# Fitting a nanobody to the helix and strand surface of a TIGR01244 phosphatase

How does a binder grip a surface made largely of alanines and exposed backbone? That was the problem on this TIGR01244 family phosphatase from Pseudomonadota. The site combined an alanine-rich helix, neighbouring strands and loops bearing a tryptophan and two aspartates, so nonpolar patches lay close to groups that need water or a hydrogen-bond partner.

Target: MSEKPDETQWKAVTDDFAVMGQLQPGDIDALAAAGFGAIICNRPDGEAPDEPQFDAIGEAARNAGLQARYIPVSNQVGLTPENVADMKAALAELPKPVLAYCRSGARSAKLYEAAQG

Starting nanobody: EVQLQASGGGFVQPGGSLRLSCAASGYTFSIFTMGWFRQAPGKEREFVSAIGWRSSGTTYYADSVKGRFTISRDNSKNTVYLQMNSLRAEDTATYYCAPARITGSGIPVPNPDYWGQGTQVTVSS

Here is the predicted structure of the unmutated complex.
């Protein structure tokens, strides 16, 4: 059975990494309370005009004591050597557990798997 | 509002056992990594044990408790347990549970704003 989270819950991929769908700045305090140390945004700014851009999520993360990184993965281009390398570097640096998001979490999970090798 | 309720403390002779429980309520998102920490009078808070979310999840133990304490969790009850065996006078402390994260040092640390009430463990002959 898939352990895909519902729209309000993260889904663990490994012991150190979880994915989720689109975040709002208001979610960040609750994610900090859940024990996450870092947020990775995999959704390109502008993909969904009505959703917050990375700057808003990054500011909320900083205010909550979390680190944040922007590693966009477009649906049109997909995984690239550059975004895989950026993901590897981020995962090596960021405090754990890490939460990554895109629209649904699917791209975040794929990028994570590619970054493992 | 989030709450963490630690329980199961008490008085026990050296060599005895106790089982602590920590129940979480009011959380919007499930807690990924949960940790146990303790503080003896006049000492700094120290890490005891932590456990990740997955059923095969990673467990962490301070060297001073390794082999004597076992952490476990029941996600259906939002509860984490600490089985403490072979207790020593040095284990006397107030025990707290908190969400934990792993820093670059690899040692789990608590999220500083999310302490619950502690439970007293006293090991004395």
């Amino acid at each position: 059975m898939s352990e895909k989270p519902d729209e309000t819950q993260w889904k663990a991929v490994t012991d150190d990494f979880a994915v989720m769908g689109q975040l709002q700045p208001g979610d960040i305090d609750a994610l900090a309370a859940a024990g996450f140390g870092a947020i990775i945004c995999n959704r390109p700014d502008g993909e969904a005009p009505d959703e917050p851009q990375f700057d808003a999520i990054g500011e909320a993360a900083r205010n909550a004591g979390l680190q944040a990184r922007y590693i966009p993965v477009s649906n049109q281009v997909g995984l690239t050597p550059e975004n895989v390398a950026d993901m590897k570097a981020a995962l090596a640096e960021l405090p754990k557990p890490v939460l990554a998001y895109c629209r649904s979490g699917a791209r975040s999970a794929k990028l994570y798997e590619a970054a493992q090798g | 509002e989030v709450q963490l309720q630690a329980s199961g403390g008490g008085f026990v002779q050296p060599g005895g056992s106790l089982r602590l429980s920590c129940a979480a309520s009011g959380y919007t998102f499930s807690i990924f990594t949960m940790g146990w920490f303790r503080q003896a009078p006049g000492k700094e808070r120290e890490f005891v044990s932590a456990i990740g979310w997955r059923s095969s999840g990673t467990t962490y133990y301070a060297d001073s408790v390794k082999g004597r304490f076992t952490i476990s969790r029941d996600n259906s009850k939002n509860t984490v347990y600490l089985q403490m065996n072979s207790l020593r006078a040095e284990d006397t402390a107030t025990y707290y549970c908190a969400p934990a994260r792993i820093t670059g040092s690899g040692i789990p640390v608590p999220n500083p704003d999310y302490w619950g009430q502690g439970t007293q463990v006293t090991v004395s002959s």

Numbering runs sequentially along each chain, with no antibody scheme. Every verdict on binding came from scoring a modelled complex, so neither structures nor outcomes were measured. Each mutant was built on the running best and compared with it.

## Position 29 and the CDR3 flank

The first mutant, F29S/G52N/P110G, was predicted to bind much more weakly than the start. The binder's Phe29, in CDR1, had filled a pocket formed by the target's Thr8, Gln9, Trp10, Met20, Asp27, Ala30 and Leu31, while its Gly52 and Pro110 made no steady contact. The mutant could not be placed reliably. Trading a phenyl ring for a small hydroxyl was the likeliest cause, though the three replacements were not separated.

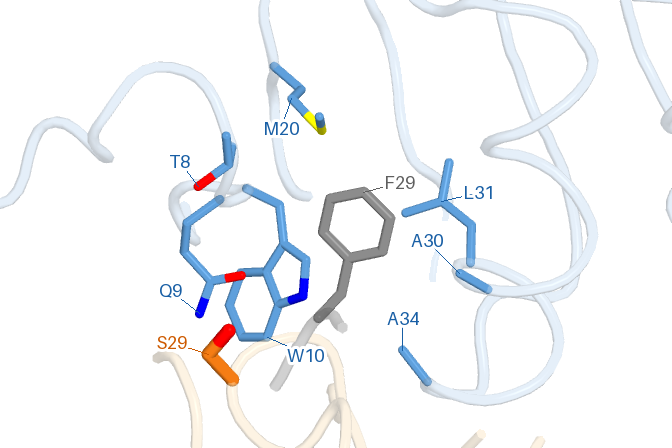
F29S laid onto the earlier pose near the target's Trp10, Met20 and Leu31, with the old side chain gray, the new one orange and target residues blue. Each close-up shows one of several predicted models, with close polar atoms joined by dashes; some don't hold up in repeat predictions, and the text doesn't count them.

N111V, in CDR3, was predicted to boost binding and became the running best. Asn111 had hydrogen-bonded to the backbone of the target's Ala32. Valine only grazed Ala32 and Gly35, and the binder's Tyr114 lost its packing against Ala32. The contacts did not explain the gain, although a compact nonpolar group may cost less to shield from water than an amide.

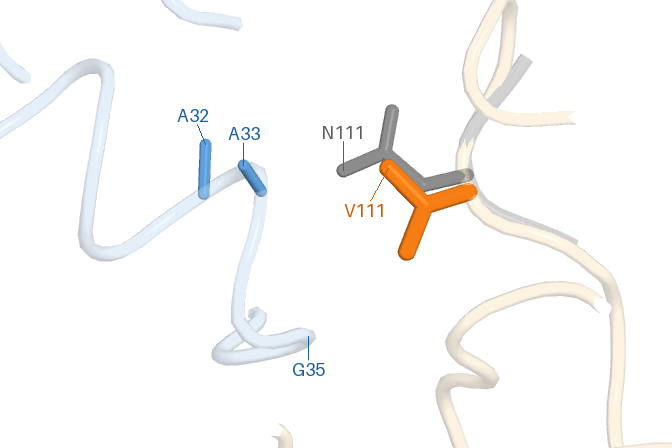
N111V beside the target's Ala32, Ala33 and Gly35.

G57R/A100D/R101Y scored far below the running best and gave no dependable pose. In CDR3, Arg101 had hydrogen-bonded to the backbone of the target's Phe36 and lain against Gly37, an arrangement tyrosine might not reproduce. The binder's Ala100 had brushed the target's Gly35 and Pro97, where a carboxylate would find little compensation, and Gly57 in CDR2 had just reached the target's Asp15. Any of the three could have been responsible.

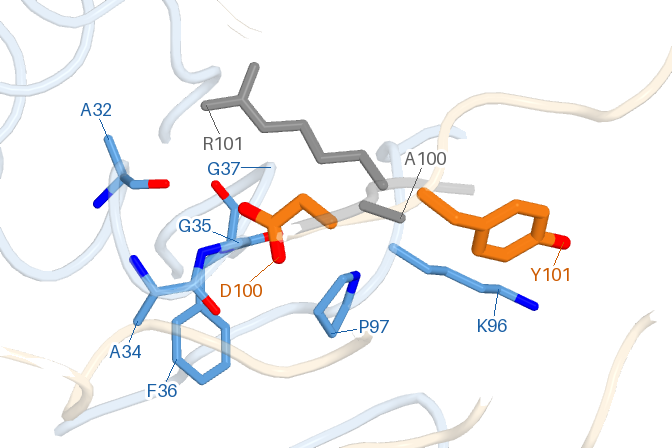
R101Y and A100D laid onto the earlier pose near the target's Gly35, Phe36, Gly37 and Pro97.

## The aromatic side chains of CDR1 and CDR2

Y27F was expected to reduce affinity sharply. Tyr27 in CDR1 had rested on the target's Ala33, and without its hydroxyl the model found no convincing placement. That packing alone did not account for the loss, since phenylalanine keeps the ring. Perhaps the hydroxyl helped organize the loop.

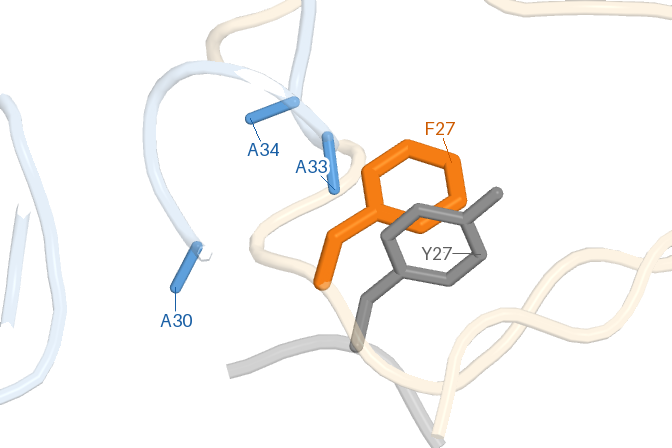
Y27F laid onto the earlier pose beside the target's Ala30, Ala33 and Ala34.

With W53Y, in CDR2, the nanobody was predicted to bind far more weakly. Tyrosine kept the tryptophan's contact with the target's Trp10 and even added Ala12. The losses appeared in CDR1, where Thr28 left the target's Ala30, Phe29 left Asp27, and Ser30 lost its hydrogen bond to Gln9. The larger indole may have helped seat the neighbouring loop.

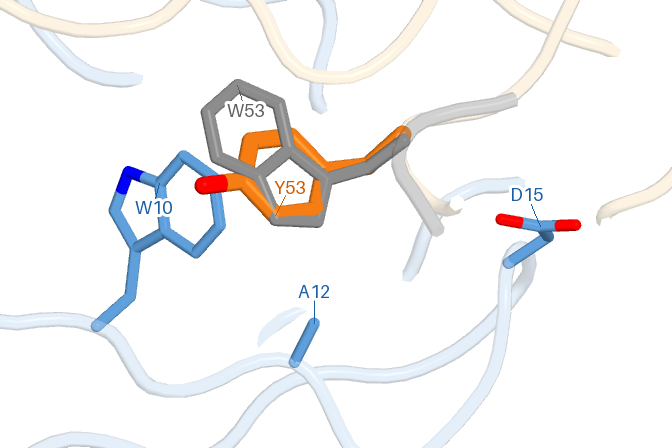
W53Y next to the target's Trp10, Ala12 and Asp15.

F32H was expected to hurt badly. Phe32 in CDR1 had occupied a second pocket, packing against the target's Trp10, Ala12, Asp15, Asp16, Ala18, Phe36 and Pro97, while its backbone hydrogen-bonded to that of Ala34. No trustworthy pose emerged with histidine. Its smaller, more polar ring probably suited this largely hydrophobic lining poorly.

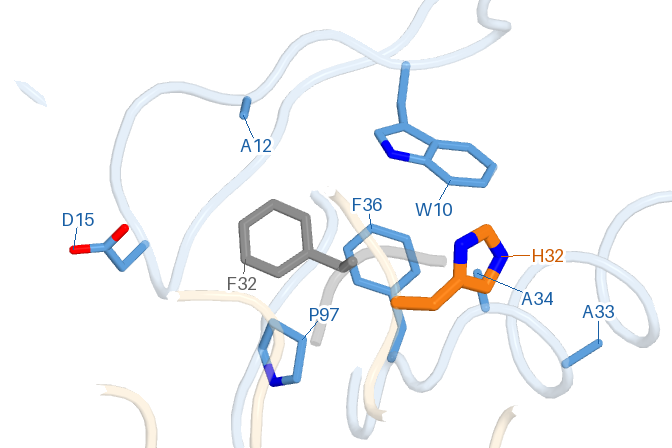
F32H among the target's Trp10, Ala12, Phe36 and Pro97.

## The pocket lined by Met20 and Leu31

F29L/Y114N was predicted to diminish binding greatly, and its placement was uncertain. Leucine kept position 29 hydrophobic but lacked the flat face that phenylalanine had offered the pocket around the target's Trp10, Met20 and Leu31. In CDR3, asparagine replaced the ring that had covered the target's Ala33. With two aromatics removed together, the loss could not be assigned to either.

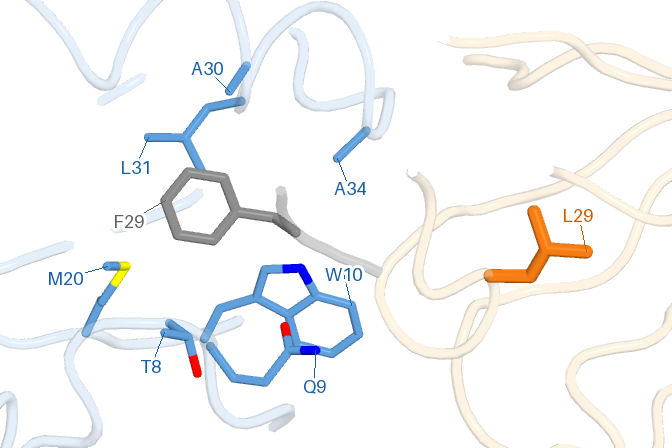
F29L laid onto the earlier pose near the target's Trp10, Met20 and Leu31.

On its own, F29Q scored below the running best. Glutamine gave up the pocket contacts and only grazed the target's Glu7. The binder's Tyr27 and Thr28 also came away from the target's Ala33 and Ala30, and its Ser30 lost the hydrogen bond to Gln9. This suggested that the buried phenyl ring held a whole stretch of CDR1 in place, which a flexible amide could not do.

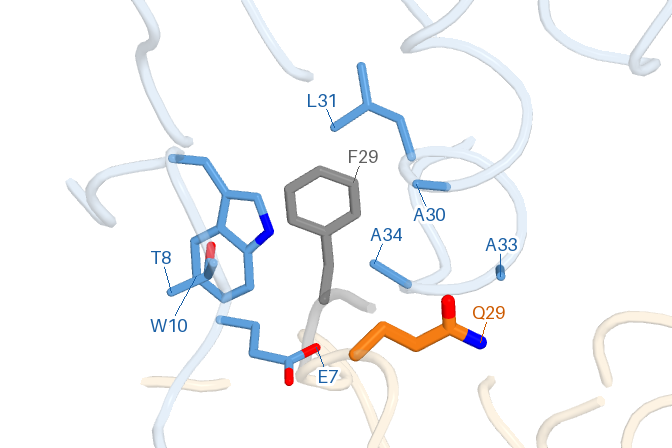
F29Q with the target's Glu7, Thr8, Trp10 and Leu31.

T28G/F29Y/R101S was predicted to bind more weakly. Tyr29 kept much of the pocket but lost the target's Thr8 and Asp27. Gly28 gave up threonine's packing on the target's Ala30 and merely brushed Asp6 and Gln9. Ser101 lost arginine's hold on the target's Phe36 backbone and Gly37, lying loosely near Gly35, Lys96 and Pro97.

Elsewhere, the binder's Pro99 gained contact with the target's Ala33 while its Tyr27 lost it, and its Arg54 stopped packing on the target's Asp15. A ring at position 29 could evidently still occupy the pocket, but the cost could not be divided among the replacements.

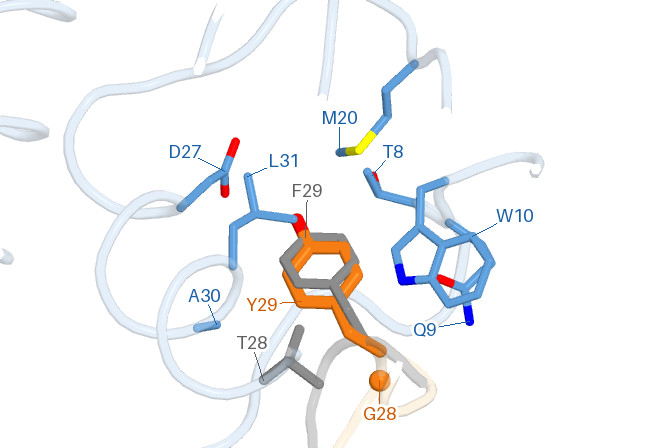
F29Y and T28G near the target's Gln9, Trp10, Met20 and Ala30.

## The alanine-rich helix and its surroundings

P110G/Y114F was expected to enhance affinity, and both replacements joined Val111 in the running best. Phe114 covered the target's Ala32 as well as Ala33, a reasonable match of ring to methyl groups. Position 110 made no steady contact as either proline or glycine, so any effect there was presumably on the shape of CDR3. Neither replacement could take sole credit, but the result made P110G a less likely culprit in the first mutant.

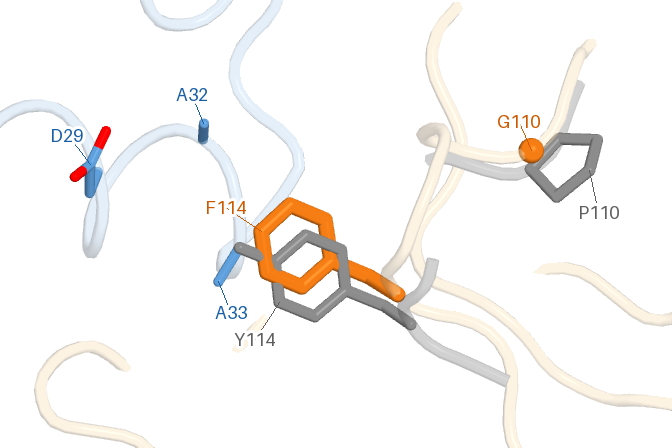
Y114F and P110G, shown with the target's Asp29, Ala32 and Ala33.

The mutant F29A/G52L/V111Q scored far below this new running best, with no reliable pose. Alanine would leave most of the Phe29 pocket empty. Leucine added bulk where the binder's Gly52 now lightly touched the target's Asp15, and glutamine put an amide where Val111 had by now settled against the target's Gly35. Each was a plausible liability.

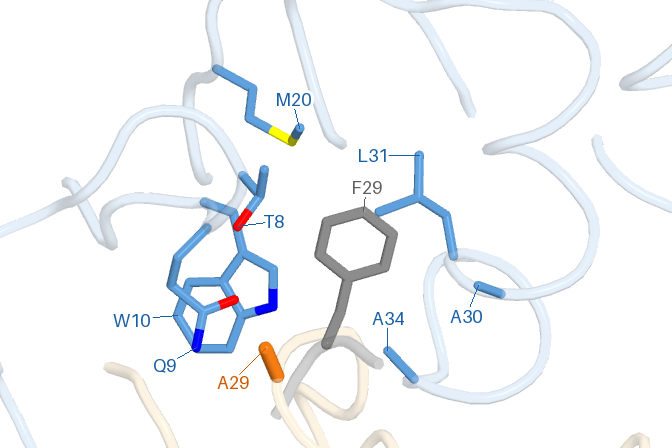
F29A laid onto the earlier pose near the target's Trp10, Met20, Ala30 and Leu31.

## The region around Trp10

S30F/T33A, both in CDR1, was predicted to diminish binding severely. Ser30 had hydrogen-bonded to the target's Gln9, packed against Trp10 and bonded to that residue through the backbone. Thr33 had only skimmed the target's Asp15, Ala34 and Pro97. The mutant's pose was unresolved. Phenylalanine removed a hydroxyl and may have crowded a close approach, although threonine could also have been supporting the loop.

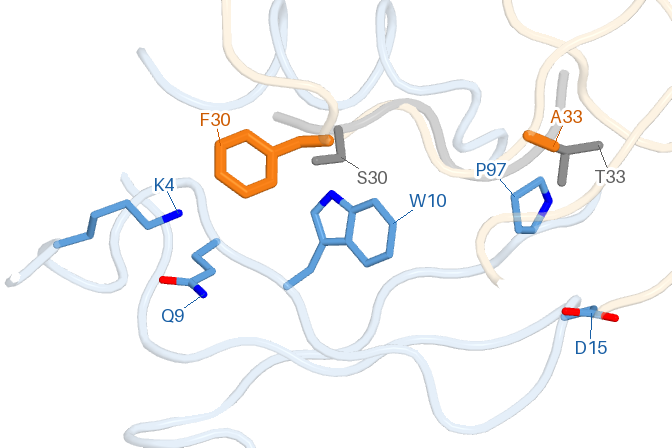
S30F and T33A with the target's Gln9, Trp10, Asp15 and Pro97.

F32L was predicted to bind much more weakly. In the running best, Phe32 lay against the target's Trp10, Ala12, Asp15, Phe17, Ala18, Phe36 and Pro97, and the leucine version could not be positioned with confidence. Hydrophobicity alone was apparently insufficient, as a branched side chain cannot copy the reach and flatness of a ring.

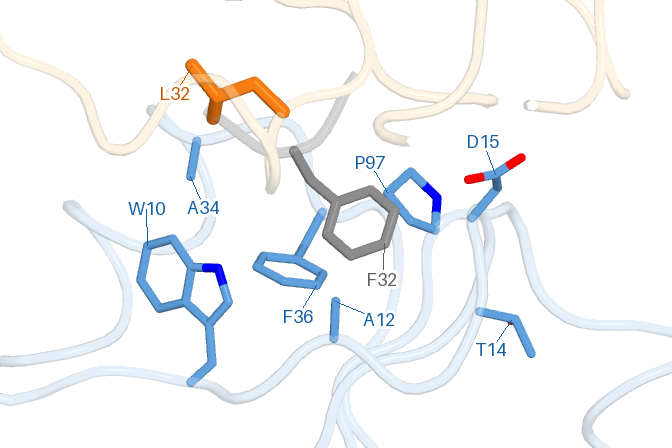
F32L near the target's Trp10, Ala12, Phe36 and Pro97.

F32Y, too, was expected to hurt greatly, and again no credible pose formed. Tyrosine kept the ring but added a hydroxyl, which may have lacked room or a partner near the target's Phe17 and Ala18. Taken with histidine and leucine, this pointed to a pocket selective for both shape and nonpolarity.

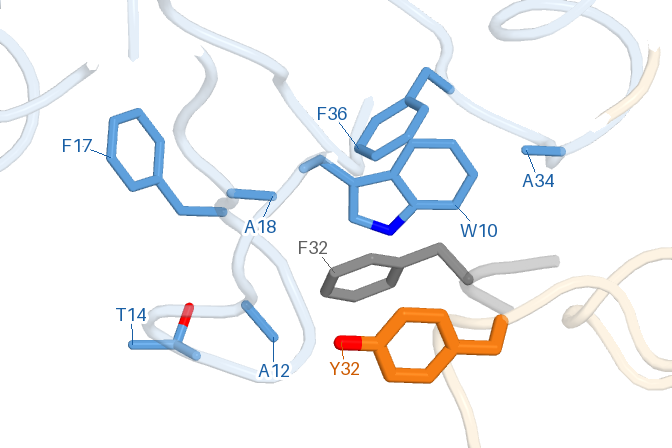
F32Y among the target's Trp10, Phe17, Ala18 and Phe36.

## The end of the helix and the Pro97 loop

Y27H/G52D/V111Y was expected to reduce affinity drastically, and its pose was undetermined. Histidine replaced the tyrosine resting on the target's Ala33. Aspartate at binder position 52 risked repelling the target's Asp15, and a tyrosine at 111 may have been too large for valine's spot against the target's Gly35. Their separate effects remained unknown.

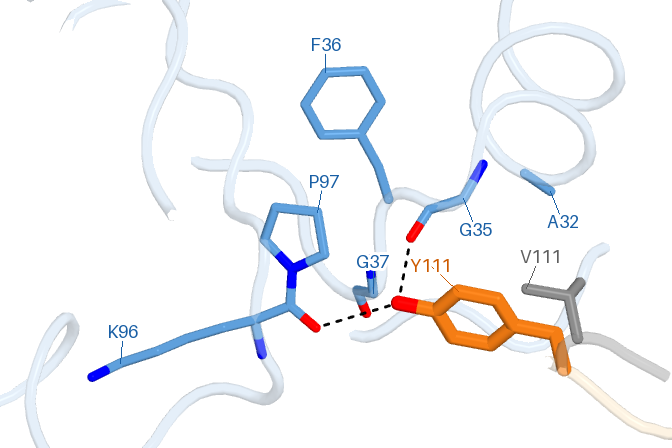
V111Y beside the target's Ala32, Gly35, Phe36 and Pro97.

A100T/G104S/F114Y, all in CDR3, was predicted to bind more tightly and was kept. Thr100 brushed the target's Gly35 and Pro97 just as alanine had, while Ser104 made slight contact with Glu93 and Pro95 where glycine had made no steady one. The restored Tyr114 packed on the target's Ala33 without Ala32, and the binder's Pro99 regained Ala33.

These small shifts did not clearly explain the gain, though reduced loop flexibility might have contributed. The return to tyrosine also cautioned against crediting Phe114 for the earlier improvement.

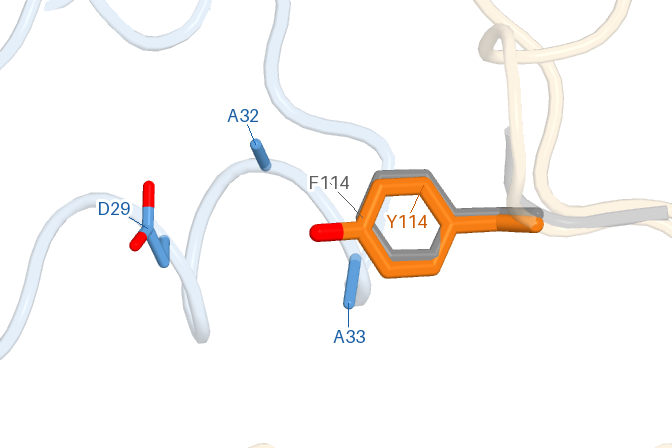
F114Y beside the target's Asp29, Ala32 and Ala33.

## What the target wants from a binder

That last mutant was the overall best, carrying A100T/G104S/P110G/N111V relative to the start. It scored far above the starting nanobody and had a confidently modelled interface.

Final design: EVQLQASGGGFVQPGGSLRLSCAASGYTFSIFTMGWFRQAPGKEREFVSAIGWRSSGTTYYADSVKGRFTISRDNSKNTVYLQMNSLRAEDTATYYCAPTRITSSGIPVGVPDYWGQGTQVTVSS

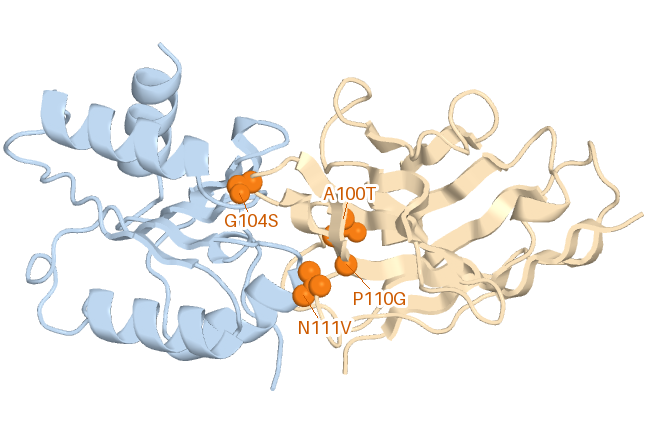
The whole final complex, with the target pale blue, the binder pale orange and side chains that differ from the start as orange spheres.

The predictions favored phenylalanine at binder positions 29 and 32, filling the two pockets that share the target's Trp10. They also favored keeping Tyr27 on the target's Ala33 and Trp53 against its Trp10, since even conservative replacements there were predicted to cost heavily.

Polar contacts framed this core. The binder's Ser30 bonded to the target's Gln9 and Trp10, its Arg54 and Thr58 engaged the stretch from Val13 to Asp15, and its Arg101 reached the backbone of Phe36 and Gly65. The backbone of the binder's Ile102 paired with that of the target's Lys96. None of these binder residues was tested alone, so retaining them rested mainly on the modelled contacts.

All the predicted gains came from CDR3, where the models favored compact valine at 111 and accepted either tyrosine or phenylalanine at 114. Thr100, Ser104 and Gly110 were supported only in combination. The predictions argued against smaller, nonaromatic or more polar residues in the two pockets and, less conclusively, against bulk at binder positions 30, 52 and 111 or acidic side chains at 52 and 100.